Mutating a nanobody against CbiX

The target was the cobalamin (vitamin B12) biosynthesis protein CbiX from Pseudomonadota, possibly a single domain of it.

Target sequence: MTHLLVVAHGSRQDSSNAEIRELVARLRKNCTLFASIDYAFLEIAKPSIKDALRQQIANGALDIVVLPYFLSAGRHVVTDIPEQIRQVSVDAPSIKIKIAPYLGASEKIDDLLIHLVFSSYY

Starting nanobody, numbered sequentially: DVQLVESGGGLVQPGGSLRLSCAASGFTFSSYNMGWFRQAPGKEREFIGAIDDAGNIEFYAVSEWGRFTISRDNSKNTLYLQMNSLRPEDTAVYYCAAILGFTWTDDTKYSYWGQGTLVTVSS

Modelled complex:
């Protein structure tokens, strides 16, 4: 059973963080592919990656996919996410964690951009 | 002497599978994170994916997501790359490399490199 963790950067402006929480709420309603779908923030906002992973492990997760919700990946996204995951995984050596490509790296991003431009009707 | 020796390369048909091995010696393998890179003729070296020292955290480049699987066996000092659904564009020399830390996509941060094994995907 695979669990999903959507990771966003985190913001002092809670309206930005609320958008992530609402996205995950919609995913939970519309997607049955995962045992659970949760969110976490790299910094500032709660829950942290550490806390969210620990909660999934406490709920019985053995396989977790981490999805970086970023449109571009700088060094911080590629490096910081594995580092924070490591801090949890040393205490749970049976857990397998796969880090998916970040959102902006999707091959479908071009189609989404075109859709957003042309989806408006009068 | 530190050595990383890749093996398992060869000729394979499109849609086929291949498993590469990387035998490590001369350093404490279980203390290092490991990565796989490839270089096609005339192209820059490309990051494929990486795995942490315990084998708990895997990270992949977008084009290899779902097709390639990295694993390691610390008791045998060996890193593996399982490649499925191979395509002609996967033709390259494949390198394993060892790194301390998490700048996994930056090839300039890797401490040790293998000499490579050739994978050719052609009918």
């Amino acid at each position: 059973m695979t669990h999903l963790l959507v990771v966003a950067h985190g913001s002092r402006q809670d309206s930005s963080n609320a958008e992530i929480r609402e996205l995950v709420a919609r995913l939970r309603k519309n997607c049955t592919l995962f045992a659970s779908i949760d969110y976490a923030f790299l910094e500032i906002a709660k829950p942290s990656i550490k806390d969210a992973l620990r909660q999934q492990i406490a709920n019985g997760a053995l396989d977790i996919v981490v999805l970086p919700y970023f449109l571009s990946a700088g060094r911080h996204v590629v490096t910081d996410i594995p580092e924070q995951i490591r801090q949890v995984s040393v205490d749970a050596p049976s857990i397998k964690i796969k880090i998916a490509p970040y959102l902006g790296a999707s091959e479908k991003i071009d189609d989404l951009l075109i859709h957003l431009v042309f989806s408006s009707y009068y | 002497d530190v050595q990383l020796v890749e093996s398992g390369g060869g000729l394979v048909q499109p849609g086929g599978s291949l498993r590469l091995s990387c035998a490590a010696s001369g350093f404490t393998f279980s203390s290092y994170n490991m990565g796989w890179f490839r270089q096609a003729p005339g192209k820059e070296r490309e990051f494929i994916g990486a795995i942490d020292d315990a084998g708990n955290i895997e990270f992949y480049a977008v084009s290899e997501w779902g097709r390639f699987t990295i694993s390691r066996d610390n008791s045998k000092n060996t890193l593996y790359l399982q490649m499925n659904s191979l395509r002609p564009e996967d033709t390259a020399v494949y390198y394993c490399a060892a790194i301390l830390g998490f700048t996994w996509t930056d090839d300039t941060k890797y401490s040790y490199w293998g000499q490579g094994t050739l994978v050719t995907v052609s009918s």

All structures and binding effects described here were computed, not measured.

1. The first trial combined E58V, F59S and T105A. In the binder's CDR2, E58 made backbone hydrogen bonds with target I97 and I99 and lay against K98. Binder F59 touched target V78 and I99, and T105 in CDR3 also met V78. Predicted affinity decreased. The variant could not be placed reliably, so lost hydrophobic contact was only one possible cause.

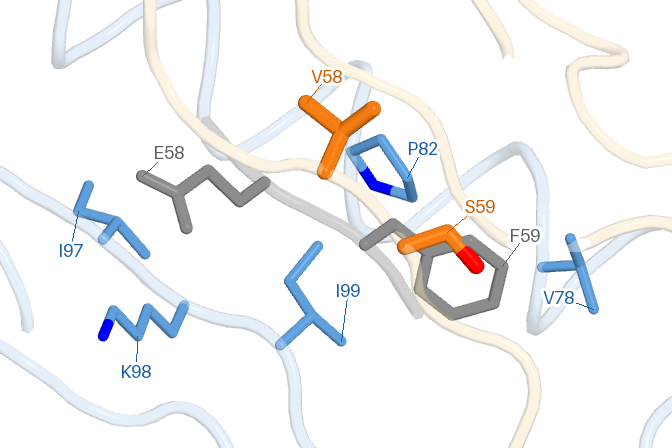
E58V and F59S near target V78, I97, K98 and I99, with old side chains gray, new ones orange and target residues blue. Throughout, dashed lines are the polar contacts of just the one model drawn; a bond that most other predictions lack is treated as absent in the text.

2. Next came D53I, G55R and F102Y. Binder D53 formed a salt bridge with target R86, the G55 backbone hydrogen-bonded to target K96, and F102 rested on the target's helical P82, E83 and R86. This variant was a poorer predicted binder. No dependable binding geometry emerged, and the three effects could not be separated.

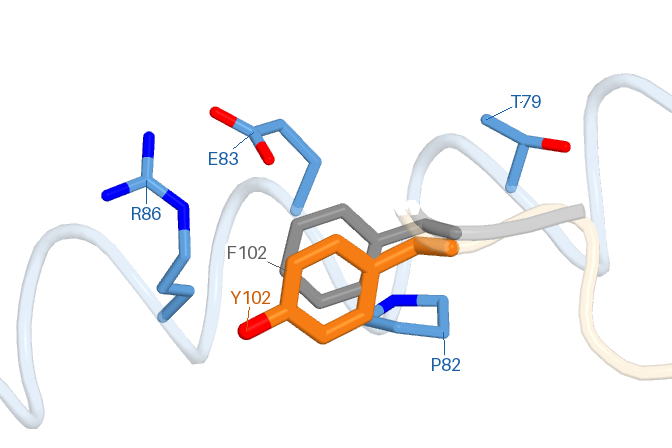
F102Y beside target T79, P82, E83 and R86.

3. D53N alone replaced the CDR2 acid paired with target R86 with a neutral amide of similar size. Predicted affinity increased, and the variant became the parent sequence. N53 hydrogen-bonded to R86, while neighboring binder D52 now formed a salt bridge with it. One acid and one amide may have suited the arginine better than two adjacent acids.

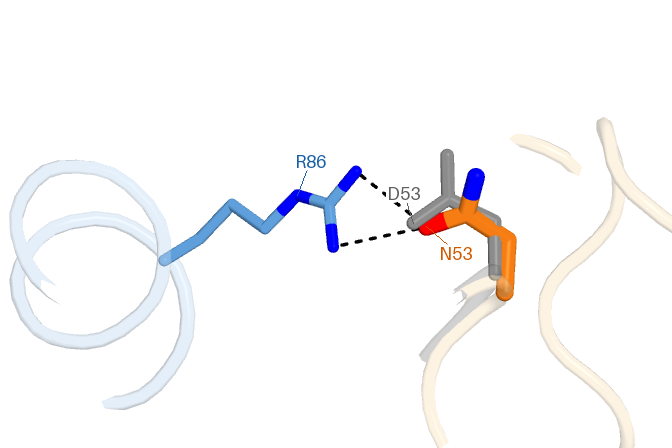
D53N next to target R86.

4. D52N made the same swap one position earlier, at the acid now paired with target R86. The modelled interface deteriorated. N52 had no lasting target contact, although binder I57 gained contact with target S89 and binder E58 formed a salt bridge with target K96. These gains apparently did not make up for the lost charge beside R86.

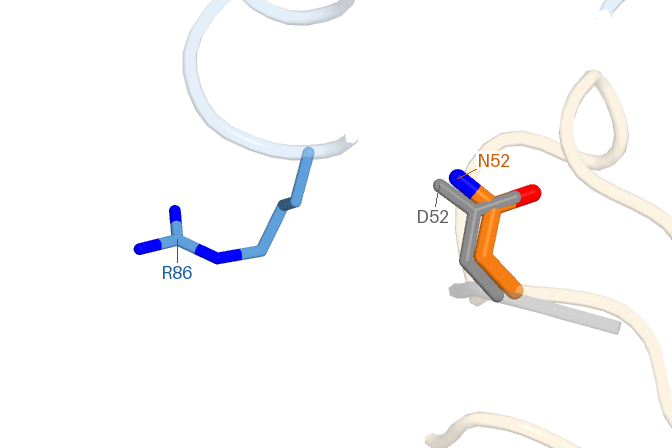
D52N and target R86.

5. This trial introduced F59P, F102Y and T103A. Binder F59 touched target I99, F102 covered target T79, P82, E83 and R86, and T103 grazed target T79. Predicted affinity decreased sharply, and the model gave no trustworthy placement. Proline may have distorted the backbone pairing next door at binder position 58, but it was not tested alone.

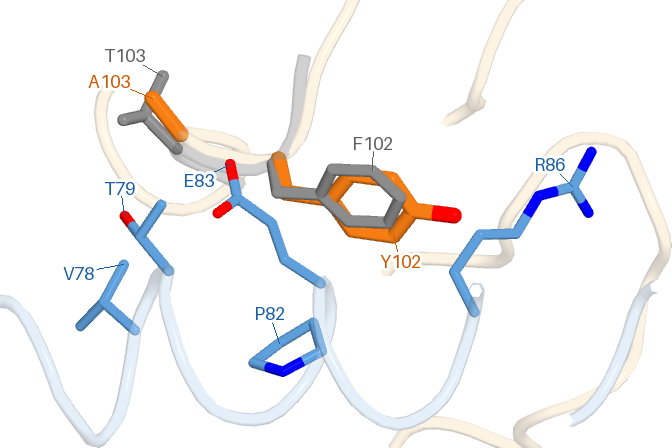
F102Y and T103A by target T79, P82, E83 and R86.

6. N56W, I57V and E58V changed a continuous stretch of CDR2. N56 hydrogen-bonded to the target backbone at P93, I95 and I97, I57 nestled against target I85, R86 and I99, and E58 paired with target I97 and I99. The result was a far poorer predicted binder, with no convincing binding mode. This stretch ran along a target strand, where a bulky tryptophan and a shorter side chain at 57 could each have spoiled the fit.

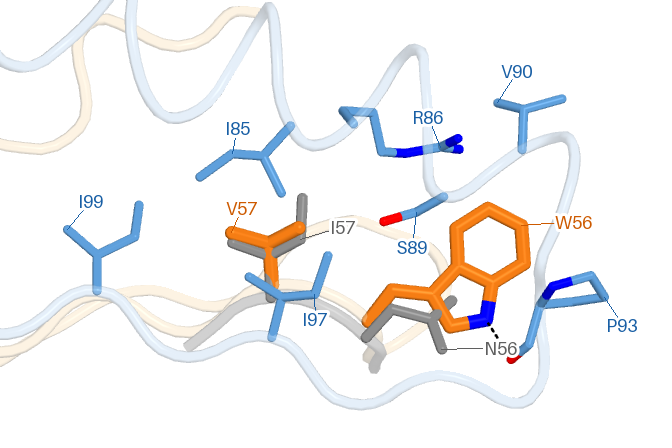
N56W and I57V among target I85, R86, P93, I97 and I99.

7. N33D in CDR1 was tried with T103D and D106E in CDR3. Neither N33 nor D106 consistently reached the target, and T103 only brushed target T79. The modelled interface improved, and all three mutations joined D53N in the parent sequence. D33 formed a salt bridge with target R86, D103 lightly touched target R75 and T79, and E106 made no steady contact. The new charge pair seemed the likeliest contributor, though this trial did not isolate it.

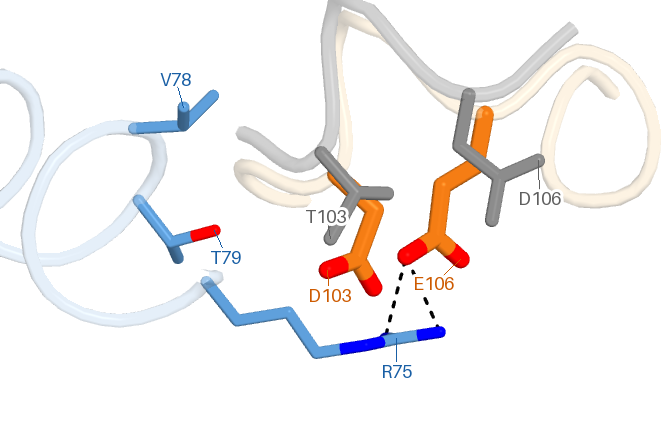
T103D and D106E with target R75, V78 and T79.

8. S31T added a methyl group to a CDR1 residue that had no regular contact with the target. Predicted affinity was essentially unchanged, and the parent sequence kept serine. Threonine found no partner either, which probably explained the indifference.

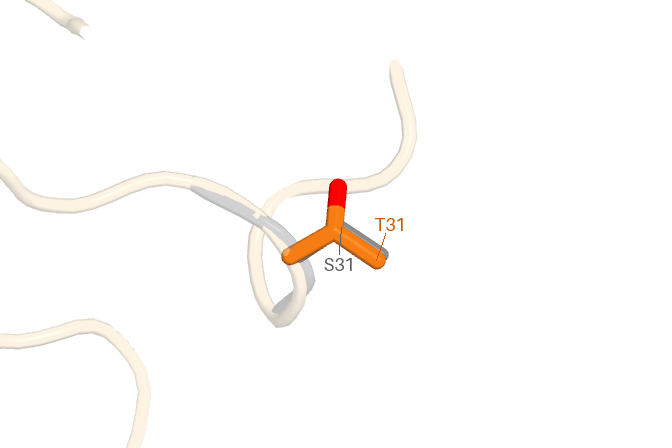
S31T, with no target residue near enough to draw.

9. S31R, D33N and W104F altered that same serine, the acid paired with target R86, and a CDR3 tryptophan lying on target P82. Together they were expected to hurt binding. R31 stayed unengaged, N33 lost the salt bridge, and the smaller F104 only skimmed P82. Binder N56, I57 and D103 gained contacts with target P93, S89 and T79, respectively, but the losses presumably weighed more.

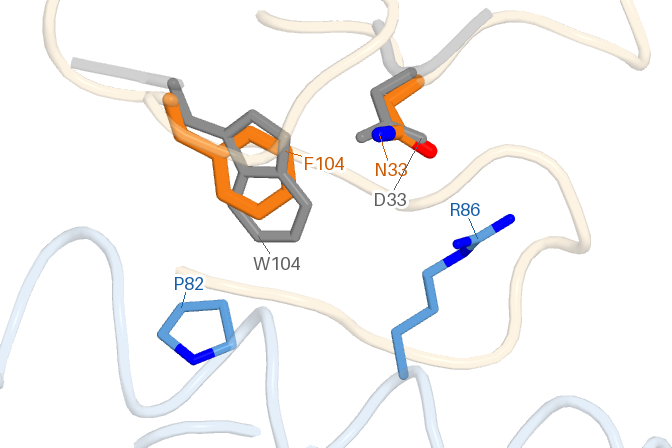
W104F and D33N near target P82 and R86.

10. D33L exchanged the CDR1 partner of target R86 for a hydrophobic residue of roughly similar shape. Predicted affinity decreased. Leucine made no sustained target contact, and this single mutation suggested that the salt bridge from position 33 mattered in its own right.

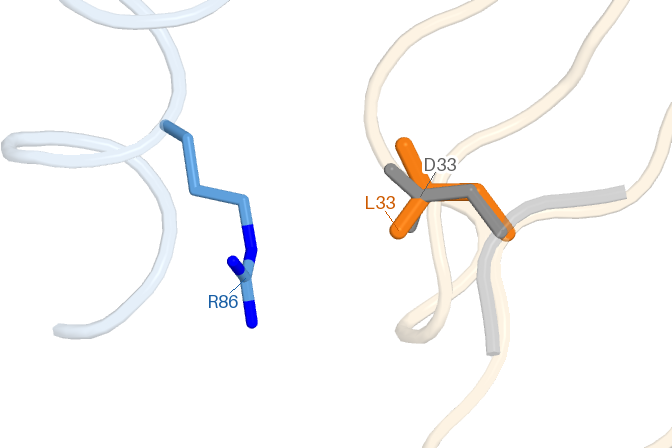
D33L beside target R86.

11. The next set was G55A, D103L and T105R. The binder's G55 backbone bonded to target K96, while D103 grazed target R75 and T79, and T105 just reached target V78. The variant was a poorer predicted binder than the parent sequence. A55 kept the hydrogen bond, L103 brushed target V78 and T79, and R105 had no stable partner. These small contact changes did not clearly explain the result.

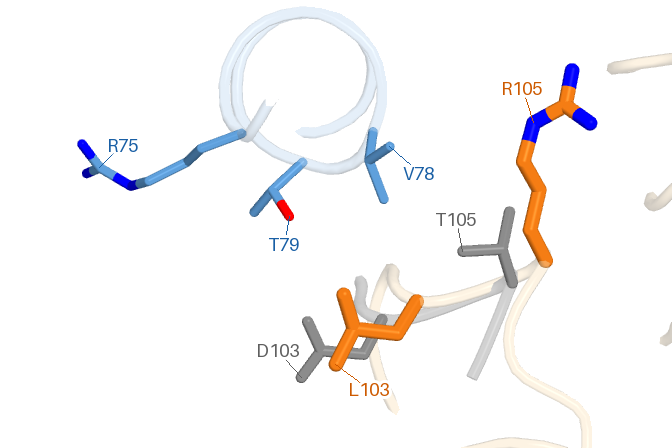
D103L and T105R by target R75, V78 and T79.

12. D52W, N56L and W104E came together. By now binder D52 only lightly touched target R86 and S89, N56 still bonded to the target backbone at P93, I95 and I97, and W104 lay on target P82. The modelled interface deteriorated greatly, leaving the binder's position uncertain. Crowding by tryptophan, leucine's lack of side-chain hydrogen bonds and a charge beside the nonpolar proline were all plausible causes.

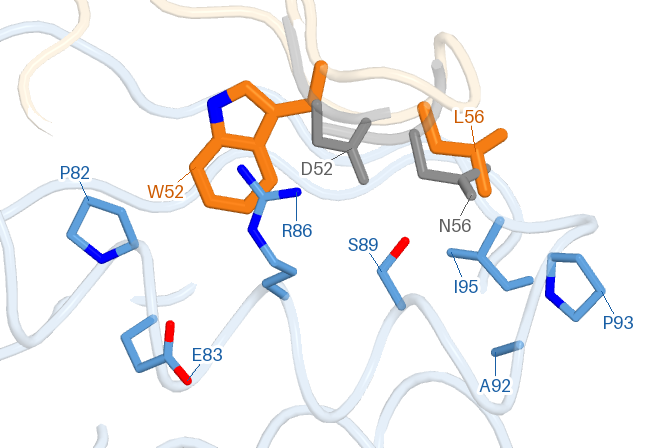
N56L and D52W near target R86, S89, P93 and I95.

13. D33E, N53P and F59G changed the binder's salt-bridge partner for target R86, an asparagine now at the fringe of R86, and the ring touching target I99. This combination was expected to hurt binding badly. No reliable complex was obtained. Proline restricts a backbone and glycine loosens it, so CDR2 may have lost its shape as well as an aromatic contact.

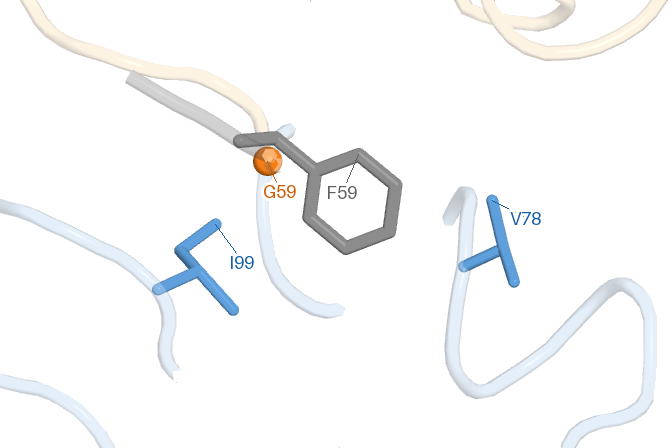
F59G with target V78 and I99.

14. N56F, E58D and W104R replaced both binder residues paired with the target's I97 to I99 strand, plus the tryptophan on target P82. Predicted affinity decreased steeply, and the model could not settle on a placement. Every trial replacing N56 ended this way, hinting that its small polar side chain mattered, although other mutations always accompanied it.

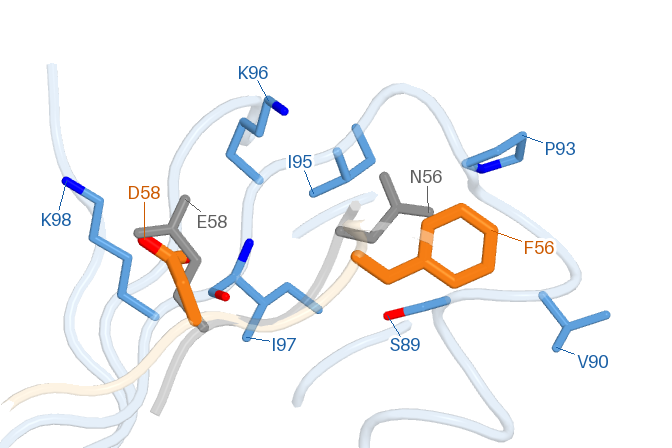
N56F and E58D along target P93, I95, K96, I97 and K98.

15. G55Q put a side chain on the CDR2 glycine whose backbone bonded to target K96. The modelled interface deteriorated. That bond survived, and binder N56 even gained contacts with target S89 and P93, so the contacts did not account for the decline. Glycine may have allowed a loop shape that other residues adopt less easily.

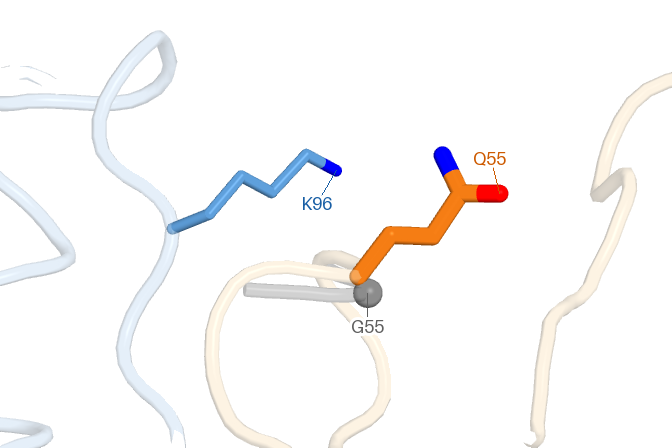
G55Q next to target K96.

16. D33Y substituted an aromatic residue for the CDR1 acid paired with target R86. It gave a poorer predicted binder. Tyrosine still hydrogen-bonded to R86, but a neutral bond apparently could not replace the charge pair, in keeping with the asparagine and leucine variants.

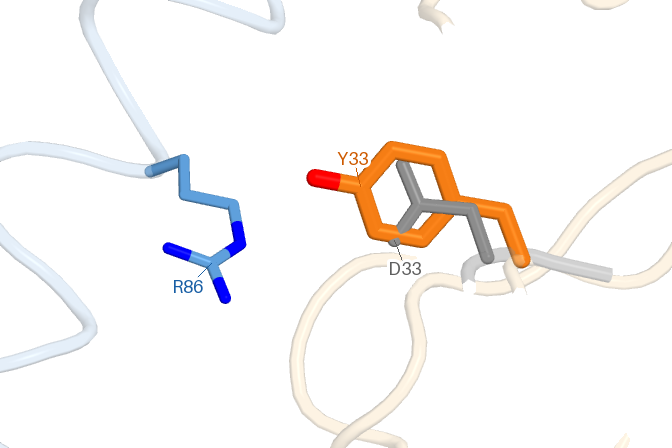
D33Y and target R86.

17. D52Q placed a longer, neutral side chain where the binder's aspartate skimmed target R86 and S89. Predicted affinity decreased by a large margin. Q52 leaned against R86, binder I57 reached target S89, and binder E58 formed a salt bridge with target K96, but binder N56 lost its hydrogen bond to target P93. As with D52N, removing the charge may have shifted CDR2, with glutamine's extra length perhaps adding to the cost.

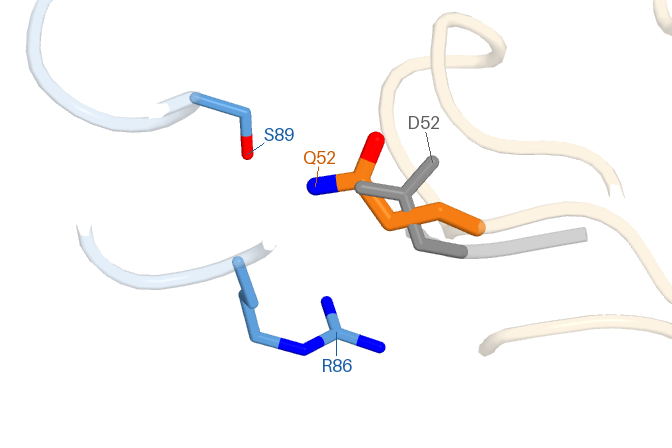
D52Q beside target R86 and S89.

The best design came from trial 7 and carried N33D, D53N, T103D and D106E. It was a far better predicted binder than the starting nanobody, with moderate confidence in its modelled interface.

Final sequence: DVQLVESGGGLVQPGGSLRLSCAASGFTFSSYDMGWFRQAPGKEREFIGAIDNAGNIEFYAVSEWGRFTISRDNSKNTLYLQMNSLRPEDTAVYYCAAILGFDWTEDTKYSYWGQGTLVTVSS

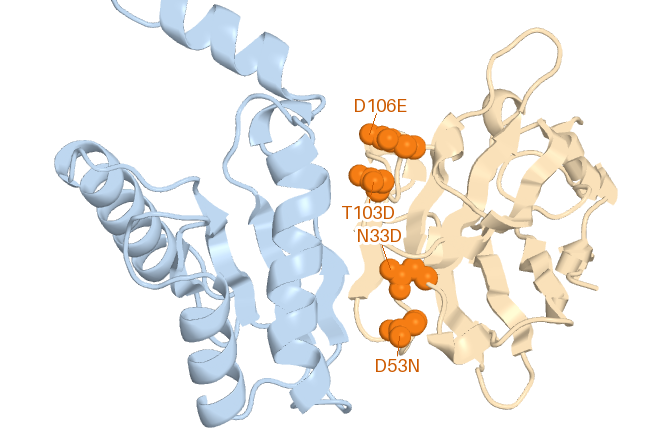
The final complex, with the target pale blue, the binder pale orange and side chains that differ from the start as orange spheres.

Overall, the predictions favored a binder whose CDR2 backbone paired with the target's I97 to I99 strand through N56 and E58, preceded by glycine at 55. Around target R86 they favored aspartates at binder positions 33 and 52 and a neutral asparagine at 53. Single mutations supported each of these three choices, so the placement of negative charge appeared to count, even where direct contact was slight.

The favored design also kept hydrophobic side chains: I57 and F59 against target I99, the aromatic F102 and W104 over the helix around target P82, and framework V62 and W65 around target P101. The evidence here was weaker, since the first four changed only in combinations and the framework pair never changed. The predictions argued against neutralizing binder positions 33 or 52 and against adding a side chain at 55. More tentatively, they disfavored bulky hydrophobic residues at 56 and the loss of the aromatic rings at 59 and 104.